User: The target is a penicillin-binding C-terminal domain-containing protein from unclassified Elusimicrobiota, possibly just one domain.

Target: MARNKMKSTTTFEEREIPCHRLASVSIEYPRNGETITHPSYTVQISAIPEAIGVEISIDGGEWLACRESLGLWWYDWERYEPGEHRLLVRISKDGGIVETSTPRRFTVILPS

Starting antibody Fv: VH: EVQLVESGGGLVKPGGSLKLSCAASGFTGSSYLSSWVRQTPEKRLEWVAMINTRKGYKYYPDSVKGRFTISRDNAKNTLYLQMSSLRSEDTAMYYCARLGNSFYPDYWGQGTLVTVSS VL: DIQMTQSPASQSASLGESVTITCLASQTISEELAWYQQKPGKSPQLLIYAADKLADGVPSRFSGSGSGTKFSFKISSLQAEDFVSYYCQQYLLPPYTFGGGTKLEIK

The predicted pose of the binder on its target:
Amino acid sequence: MARNKMKSTTTFEEREIPCHRLASVSIEYPRNGETITHPSYTVQISAIPEAIGVEISIDGGEWLACRESLGLWWYDWERYEPGEHRLLVRISKDGGIVETSTPRRFTVILPS
Amino acid sequence: EVQLVESGGGLVKPGGSLKLSCAASGFTGSSYLSSWVRQTPEKRLEWVAMINTRKGYKYYPDSVKGRFTISRDNAKNTLYLQMSSLRSEDTAMYYCARLGNSFYPDYWGQGTLVTVSS
Amino acid sequence: DIQMTQSPASQSASLGESVTITCLASQTISEELAWYQQKPGKSPQLLIYAADKLADGVPSRFSGSGSGTKFSFKISSLQAEDFVSYYCQQYLLPPYTFGGGTKLEIK
């Protein structure tokens, strides 16, 4: 099932931050195994407060900067090919890159 | 039915050059990750080149950087490895491998032997 | 680069026994680990992906486990055709490095 994408200003309906967050950085959306059918999608990433930057690697590509907003990190992704995709994110802190997330895998199905 | 077929291996003297080819056939989906992996006489497996055609970049380990160049002709569905300044330690069986969308080689060719000796 | 340390380099065993091969990653690779079998004169063939999932057509006597930095590969009830070489490989971050291999020999 495709999820509705969050664009820019999404501050309502947010639940309390889970106390069980164990990783310095994680991909919140898309969910693992999600199917996306819209031609654009905004990736939502959470990171520890000490993060001064978050970068994303799409399908094994080079690391690209994410934007910080509303206490989260975001990457606006479009023009992606249909099929399976894998995302990784990593944080930087003072002193350099420190941690890479577990991979996020999902599928894009686009109307022809 | 699906096949990866390497060619272009052979005997070459140190300092020489070779160009390897890997023709792909029978695949129904596109793959954006392709690689050359070599197996030394000691049976160690080493990545020597990788290309990501979706993102337009290439990887080489330090042992071959500047001497080997990977490229792909999408129209011919053929992967290439241009090798130059060959050394005896480049002697190996060279495999092409398709990683598909899963990032691990799910298809391997049968290999082409490169021997570098005087 | 992520280094993969595979052990043992060689192992002797008898038909019907079980063996375990280990790979250690120099940093966490989550579950992005594969195991390959290589018969003499042939290219490697996939046995296990995602650390513990059997590839199609692979007999159930093969299994894998682990997460993070330590991974195990087990063959239960060894058959004659199992006395060949095995390799682990990480696929989290490029270059997607291999372990040094394990040659399994019949006693």

Where do they meet?

Reply: At target loops carrying Asp59, Glu81 and Pro103, and strands carrying Glu84, Arg86, Leu88 and Arg105. H: and L: mark the binder's heavy and light chains, each numbered sequentially; unprefixed residues are the target's. All structures and binding changes here are computed, not measured. Each round mutates the template, the best design so far.

User: True or false: H:F103Q/L:Y91D binds less tightly than the template.

Reply: True, far less, as predicted. In the template, H:Phe103 lies against Asp59, Gly60 and Arg86, and L:Tyr91's backbone hydrogen-bonds to Arg86. The variant has no reliable pose; replacing both rings with polar groups may remove needed packing.

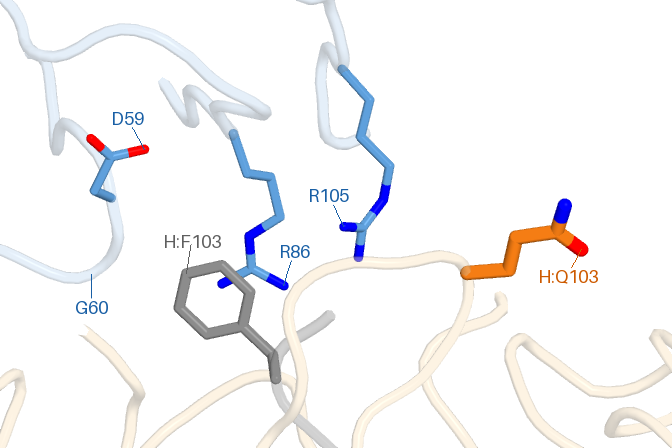
H:F103Q near Asp59, Gly60 and Arg86, with old side chains gray, new ones orange and target residues blue. Each close-up shows one of several predicted models, with close polar atoms joined by dashes; the text follows the consensus of the predictions, so the two can differ.

User: Would H:R54N/H:Y57E/L:L92P outcompete the template?

Reply: No, it is predicted to lose badly, and its placement is uncertain. Asparagine cannot keep H:Arg54's salt bridges to Asp59 and Glu81, glutamate could repel Glu62, and proline may distort the L:Leu92 backbone that bonds to Arg86.

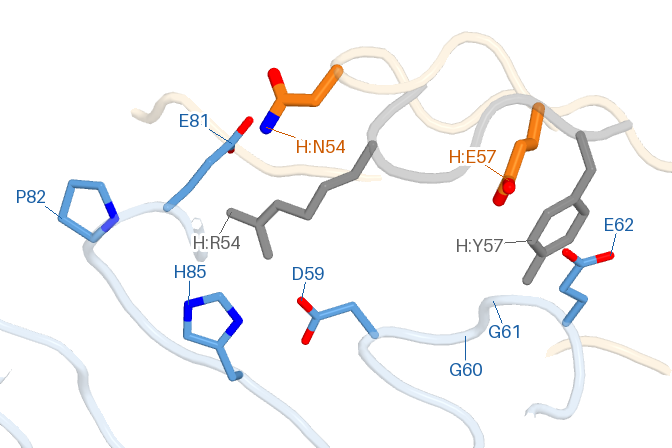
H:R54N/H:Y57E near Asp59, Glu62 and Glu81.

User: Is H:N101F/L:L93G an improvement?

Reply: No, a large predicted step backward, with no dependable pose. Phenylalanine may be too bulky where H:Asn101 meets Glu84. L:Leu93 only grazes Trp63 and Leu88, but glycine could loosen its loop.

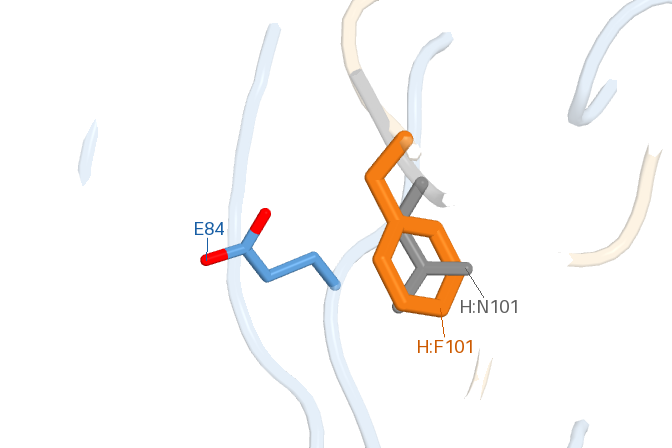
H:N101F beside Glu84.

User: True or false: H:Y32K/L:L92G/L:Y96R weakens binding.

Reply: True, severely, in a prediction that settles on no pose. H:Tyr32 rests on Asp59, and L:Leu92 covers Leu88 and Pro103, which glycine cannot do. Arginine at L:96 might also repel nearby Arg86.

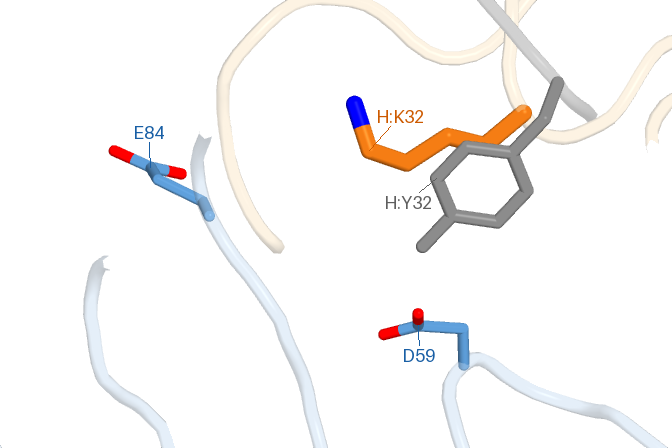
H:Y32K near Asp59 and Glu84.

User: Would H:S102Y/H:F103W beat the template?

Reply: No, it is expected to trail far behind. H:Ser102 brushes Arg105, next to H:Phe103 on Asp59, Gly60 and Arg86. Enlarging both may crowd the interface, though the new contacts are unresolved.

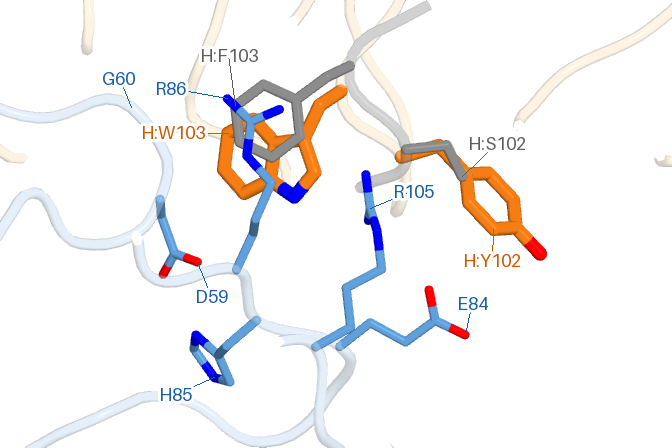
H:S102Y/H:F103W near Asp59, Arg86 and Arg105.

User: Does H:Y32R/H:R54W/L:L92I improve on it?

Reply: No, it is modelled as far worse, without a trustworthy pose. Tryptophan cannot form H:Arg54's salt bridges, and arginine at H:32, where tyrosine touches Asp59, apparently fails to compensate. Isoleucine may also fit Leu88 and Pro103 poorly.

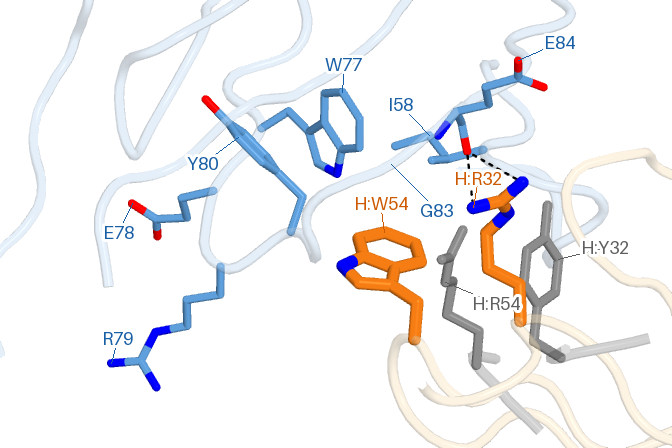
H:Y32R/H:R54W near Arg79, Tyr80 and Glu84.

User: True or false: H:R54S/L:E32N/L:L92R binds less tightly.

Reply: True, by a wide predicted margin, and the pose is uncertain. The mutations remove the charges pairing H:Arg54 with Asp59 and Glu81, and L:Glu32 with Arg86 and Arg105. The new arginine probably faces repulsion from Arg86 too.

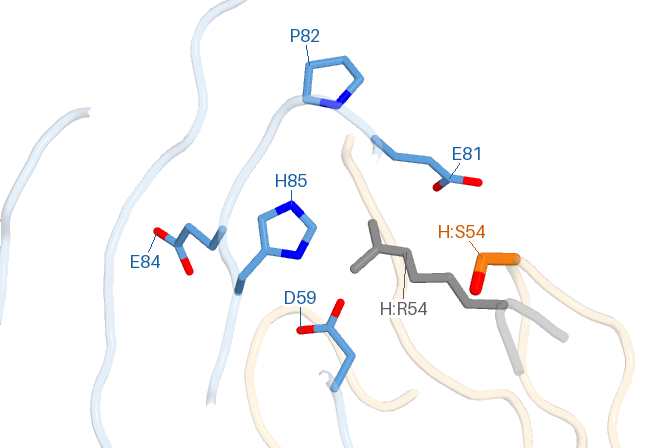
H:R54S near Asp59 and Glu81.

User: Would H:R54K/L:E31D/L:D52K outcompete the template?

Reply: No, the prediction is a heavy loss, with no clear placement. Neither light-chain position steadily touches the target in the template. Lysine keeps the charge at H:54, so arginine's forked tip may matter for bridging two acids, although indirect light-chain effects remain possible.

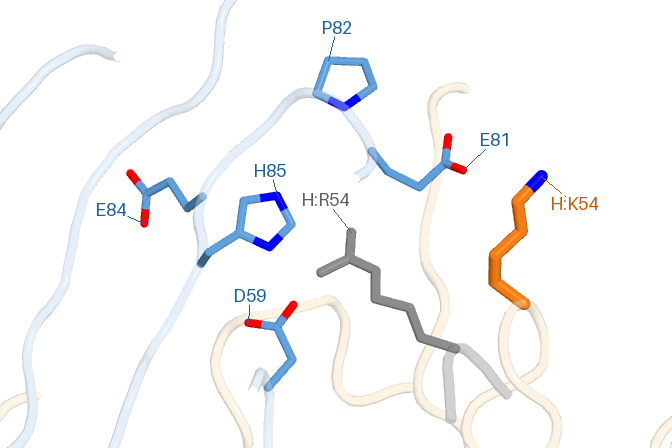
H:R54K near Asp59 and Glu81.

User: Is L:Y91D/L:L92Q a step forward?

Reply: No, a long step back in the model, leaving the pose undetermined. Both template residues bond to Arg86 through their backbones. Polar replacements may unsettle that loop and cover Leu88 and Pro103 less well.

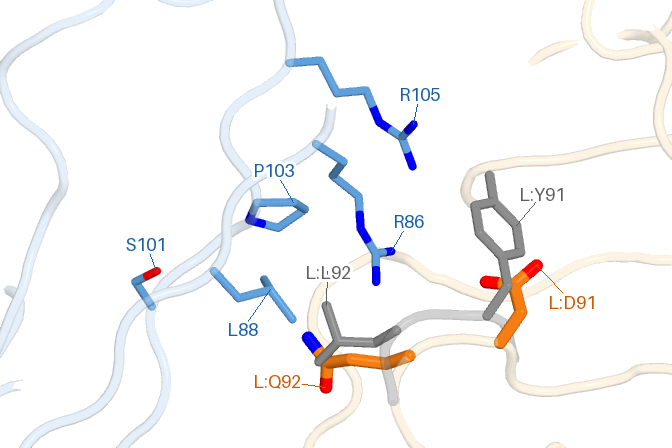
L:Y91D/L:L92Q near Arg86, Leu88 and Pro103.

User: True or false: H:R54Y/H:Y57T loosens binding.

Reply: True, greatly, as computed, and no convincing pose emerges. H:Tyr57 only skims Gly60 and Glu62, so losing the positive charge between Asp59 and Glu81 seems the likelier cause.

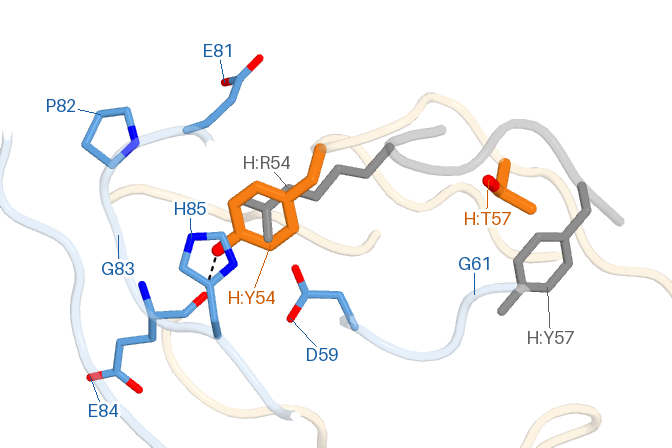
H:R54Y/H:Y57T near Asp59, Gly61 and Glu81.

User: Would H:F103L/L:S30Y win against the template?

Reply: Yes, it is predicted to, and becomes the template. Leucine keeps phenylalanine's contacts with Asp59, Gly60 and Arg86. Where L:Ser30 touches only Thr102, tyrosine spreads across Ser101, Thr102 and Pro103 and hydrogen-bonds to Thr100's backbone. That reach plausibly helps, though neither mutation appears alone. Meanwhile H:Arg54 loses its Asp59 packing and Glu81 salt bridge, and H:Lys55 leaves Ile58.

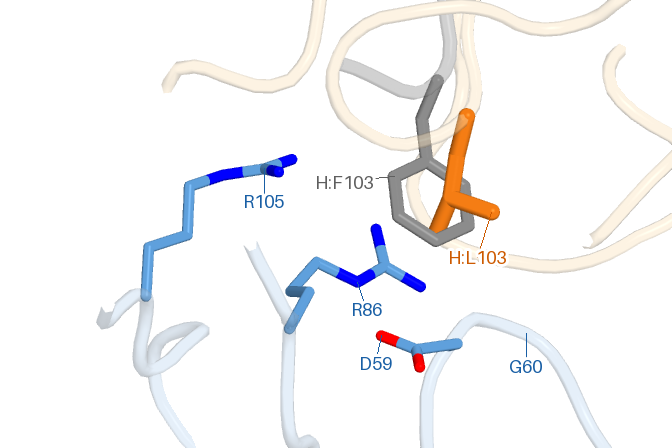
H:F103L near Asp59, Gly60 and Arg86.

User: Is H:Y57Q/H:S102T an improvement?

Reply: No, a large predicted setback. Glutamine swaps H:Tyr57's packing on Glu62 for a hydrogen bond, and H:Tyr59 gains contacts with Gly61 and Glu62. But threonine loses the backbone bond H:Ser102 now makes to Arg105. The new contacts apparently cannot offset those losses.

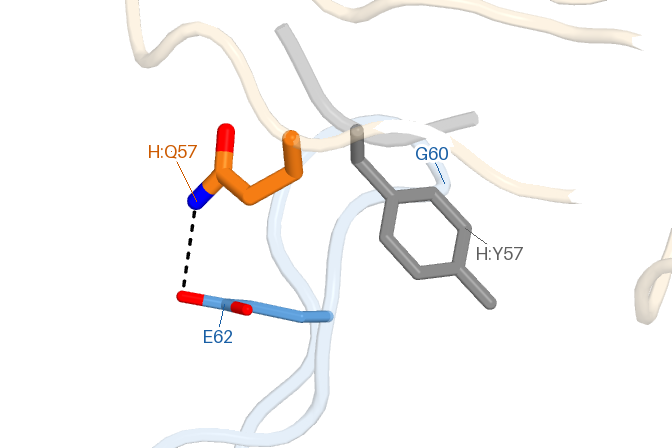
H:Y57Q near Gly60 and Glu62.

User: True or false: H:L33Q/H:T53K/H:N101S binds less tightly.

Reply: False; predicted binding is tighter, and all three carry forward. H:Gln33 packs against Asp59 and hydrogen-bonds to its backbone, where leucine hardly reaches. H:Lys53 meets Glu81, unlike threonine. H:Ser101 keeps asparagine's Glu84 contact and adds a bond to that residue's backbone. Polar and basic groups seem to suit this acidic surface.

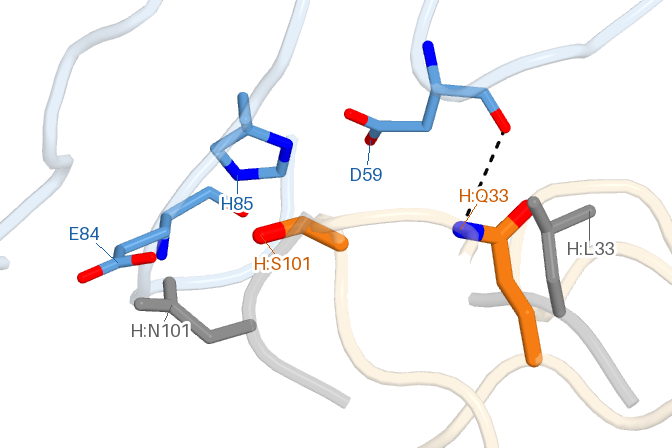
H:L33Q/H:N101S near Asp59 and Glu84.

User: Would H:G56D/H:S102D/H:P105L outcompete the template?

Reply: Yes, the model favors it, making it the new template. H:Asp102 replaces serine's backbone bond to Arg105 with a salt bridge, which may outweigh repulsion from nearby Glu84. H:56 and H:105 make no steady target contact before or after, so their contribution is unclear. Elsewhere, H:Lys53 gains a salt bridge to Glu81 and H:Arg54 bonds to Arg79's backbone, while H:Gln33 loses its Asp59 packing.

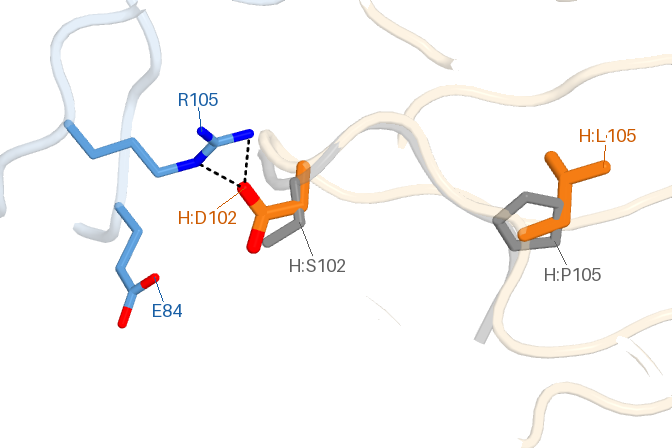
H:S102D/H:P105L with Glu84 and Arg105.

User: Does H:Y57Q/L:Y91W/L:L92I improve things?

Reply: No, predicted binding falls sharply. Tryptophan preserves L:91's backbone bond to Arg86, but isoleucine loses L:92's, along with Pro103, keeping only Leu88. Its branching near the backbone may be responsible. H:Gln57 scarcely reaches Gly61 and Glu62, where tyrosine packs. H:Tyr59 picks up Gly61, but the H:Lys53 bridge and H:Arg54's bond to Arg79 disappear.

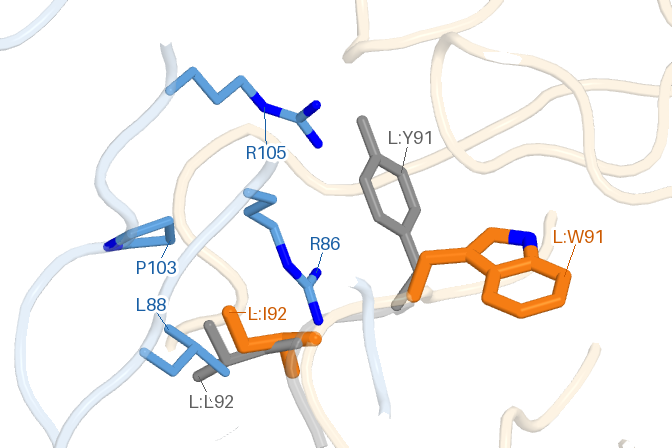
L:Y91W/L:L92I near Arg86, Leu88 and Pro103.

User: True or false: H:K53T/H:S101N/H:L103F binds less tightly.

Reply: True, it is predicted to be weaker. These reversions keep the Glu84 contact at H:101, and phenylalanine touches Arg86, which leucine no longer does. Threonine, however, gives up H:Lys53's salt bridge to Glu81, the likeliest cost, though not an isolated one.

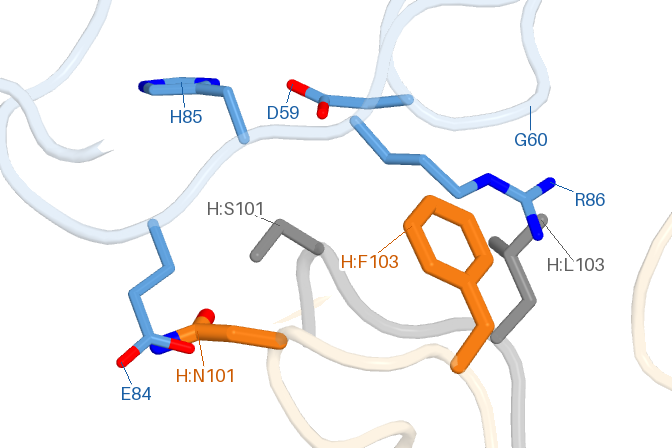
H:S101N/H:L103F near Asp59, Glu84 and Arg86.

User: Which design is best overall, and what does this target want?

Reply: The design carrying H:L33Q/H:T53K/H:G56D/H:N101S/H:S102D/H:F103L/H:P105L/L:S30Y, with a confidently modelled interface and far better predicted binding than the start.

Sequence: VH: EVQLVESGGGLVKPGGSLKLSCAASGFTGSSYQSSWVRQTPEKRLEWVAMINKRKDYKYYPDSVKGRFTISRDNAKNTLYLQMSSLRSEDTAMYYCARLGSDLYLDYWGQGTLVTVSS VL: DIQMTQSPASQSASLGESVTITCLASQTIYEELAWYQQKPGKSPQLLIYAADKLADGVPSRFSGSGSGTKFSFKISSLQAEDFVSYYCQQYLLPPYTFGGGTKLEIK

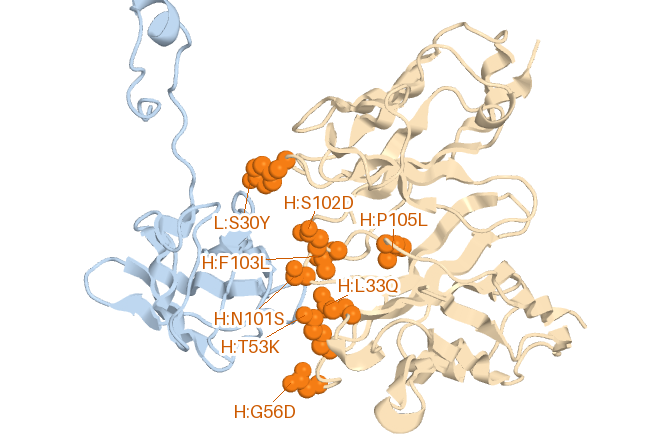
The whole complex, with the target pale blue, the binder pale orange and changed side chains as orange spheres.

The predictions favor matching two charged patches: H:Lys53 and H:Arg54 against Glu81, and acids at L:32 and H:102 against Arg105, with L:Glu32 also pairing with Arg86. Around these, they favor H:Gln33 bonding to Asp59's backbone, a small polar H:101 beside Glu84, and leucine at H:103 over Asp59 and Gly60. Tyrosines suit L:30, along Thr100 to Pro103, and H:57, over Gly61 and Glu62. L:Tyr91 and L:Leu92 hold Arg86 through their backbones, with the leucine covering Leu88 and Pro103.

They disfavor replacing H:Arg54, H:Tyr57 or L:Leu92, even with lysine for the arginine or isoleucine for the leucine, and adding bulky rings at H:101 to H:103. Because every round combines mutations, these preferences for single positions remain inferences.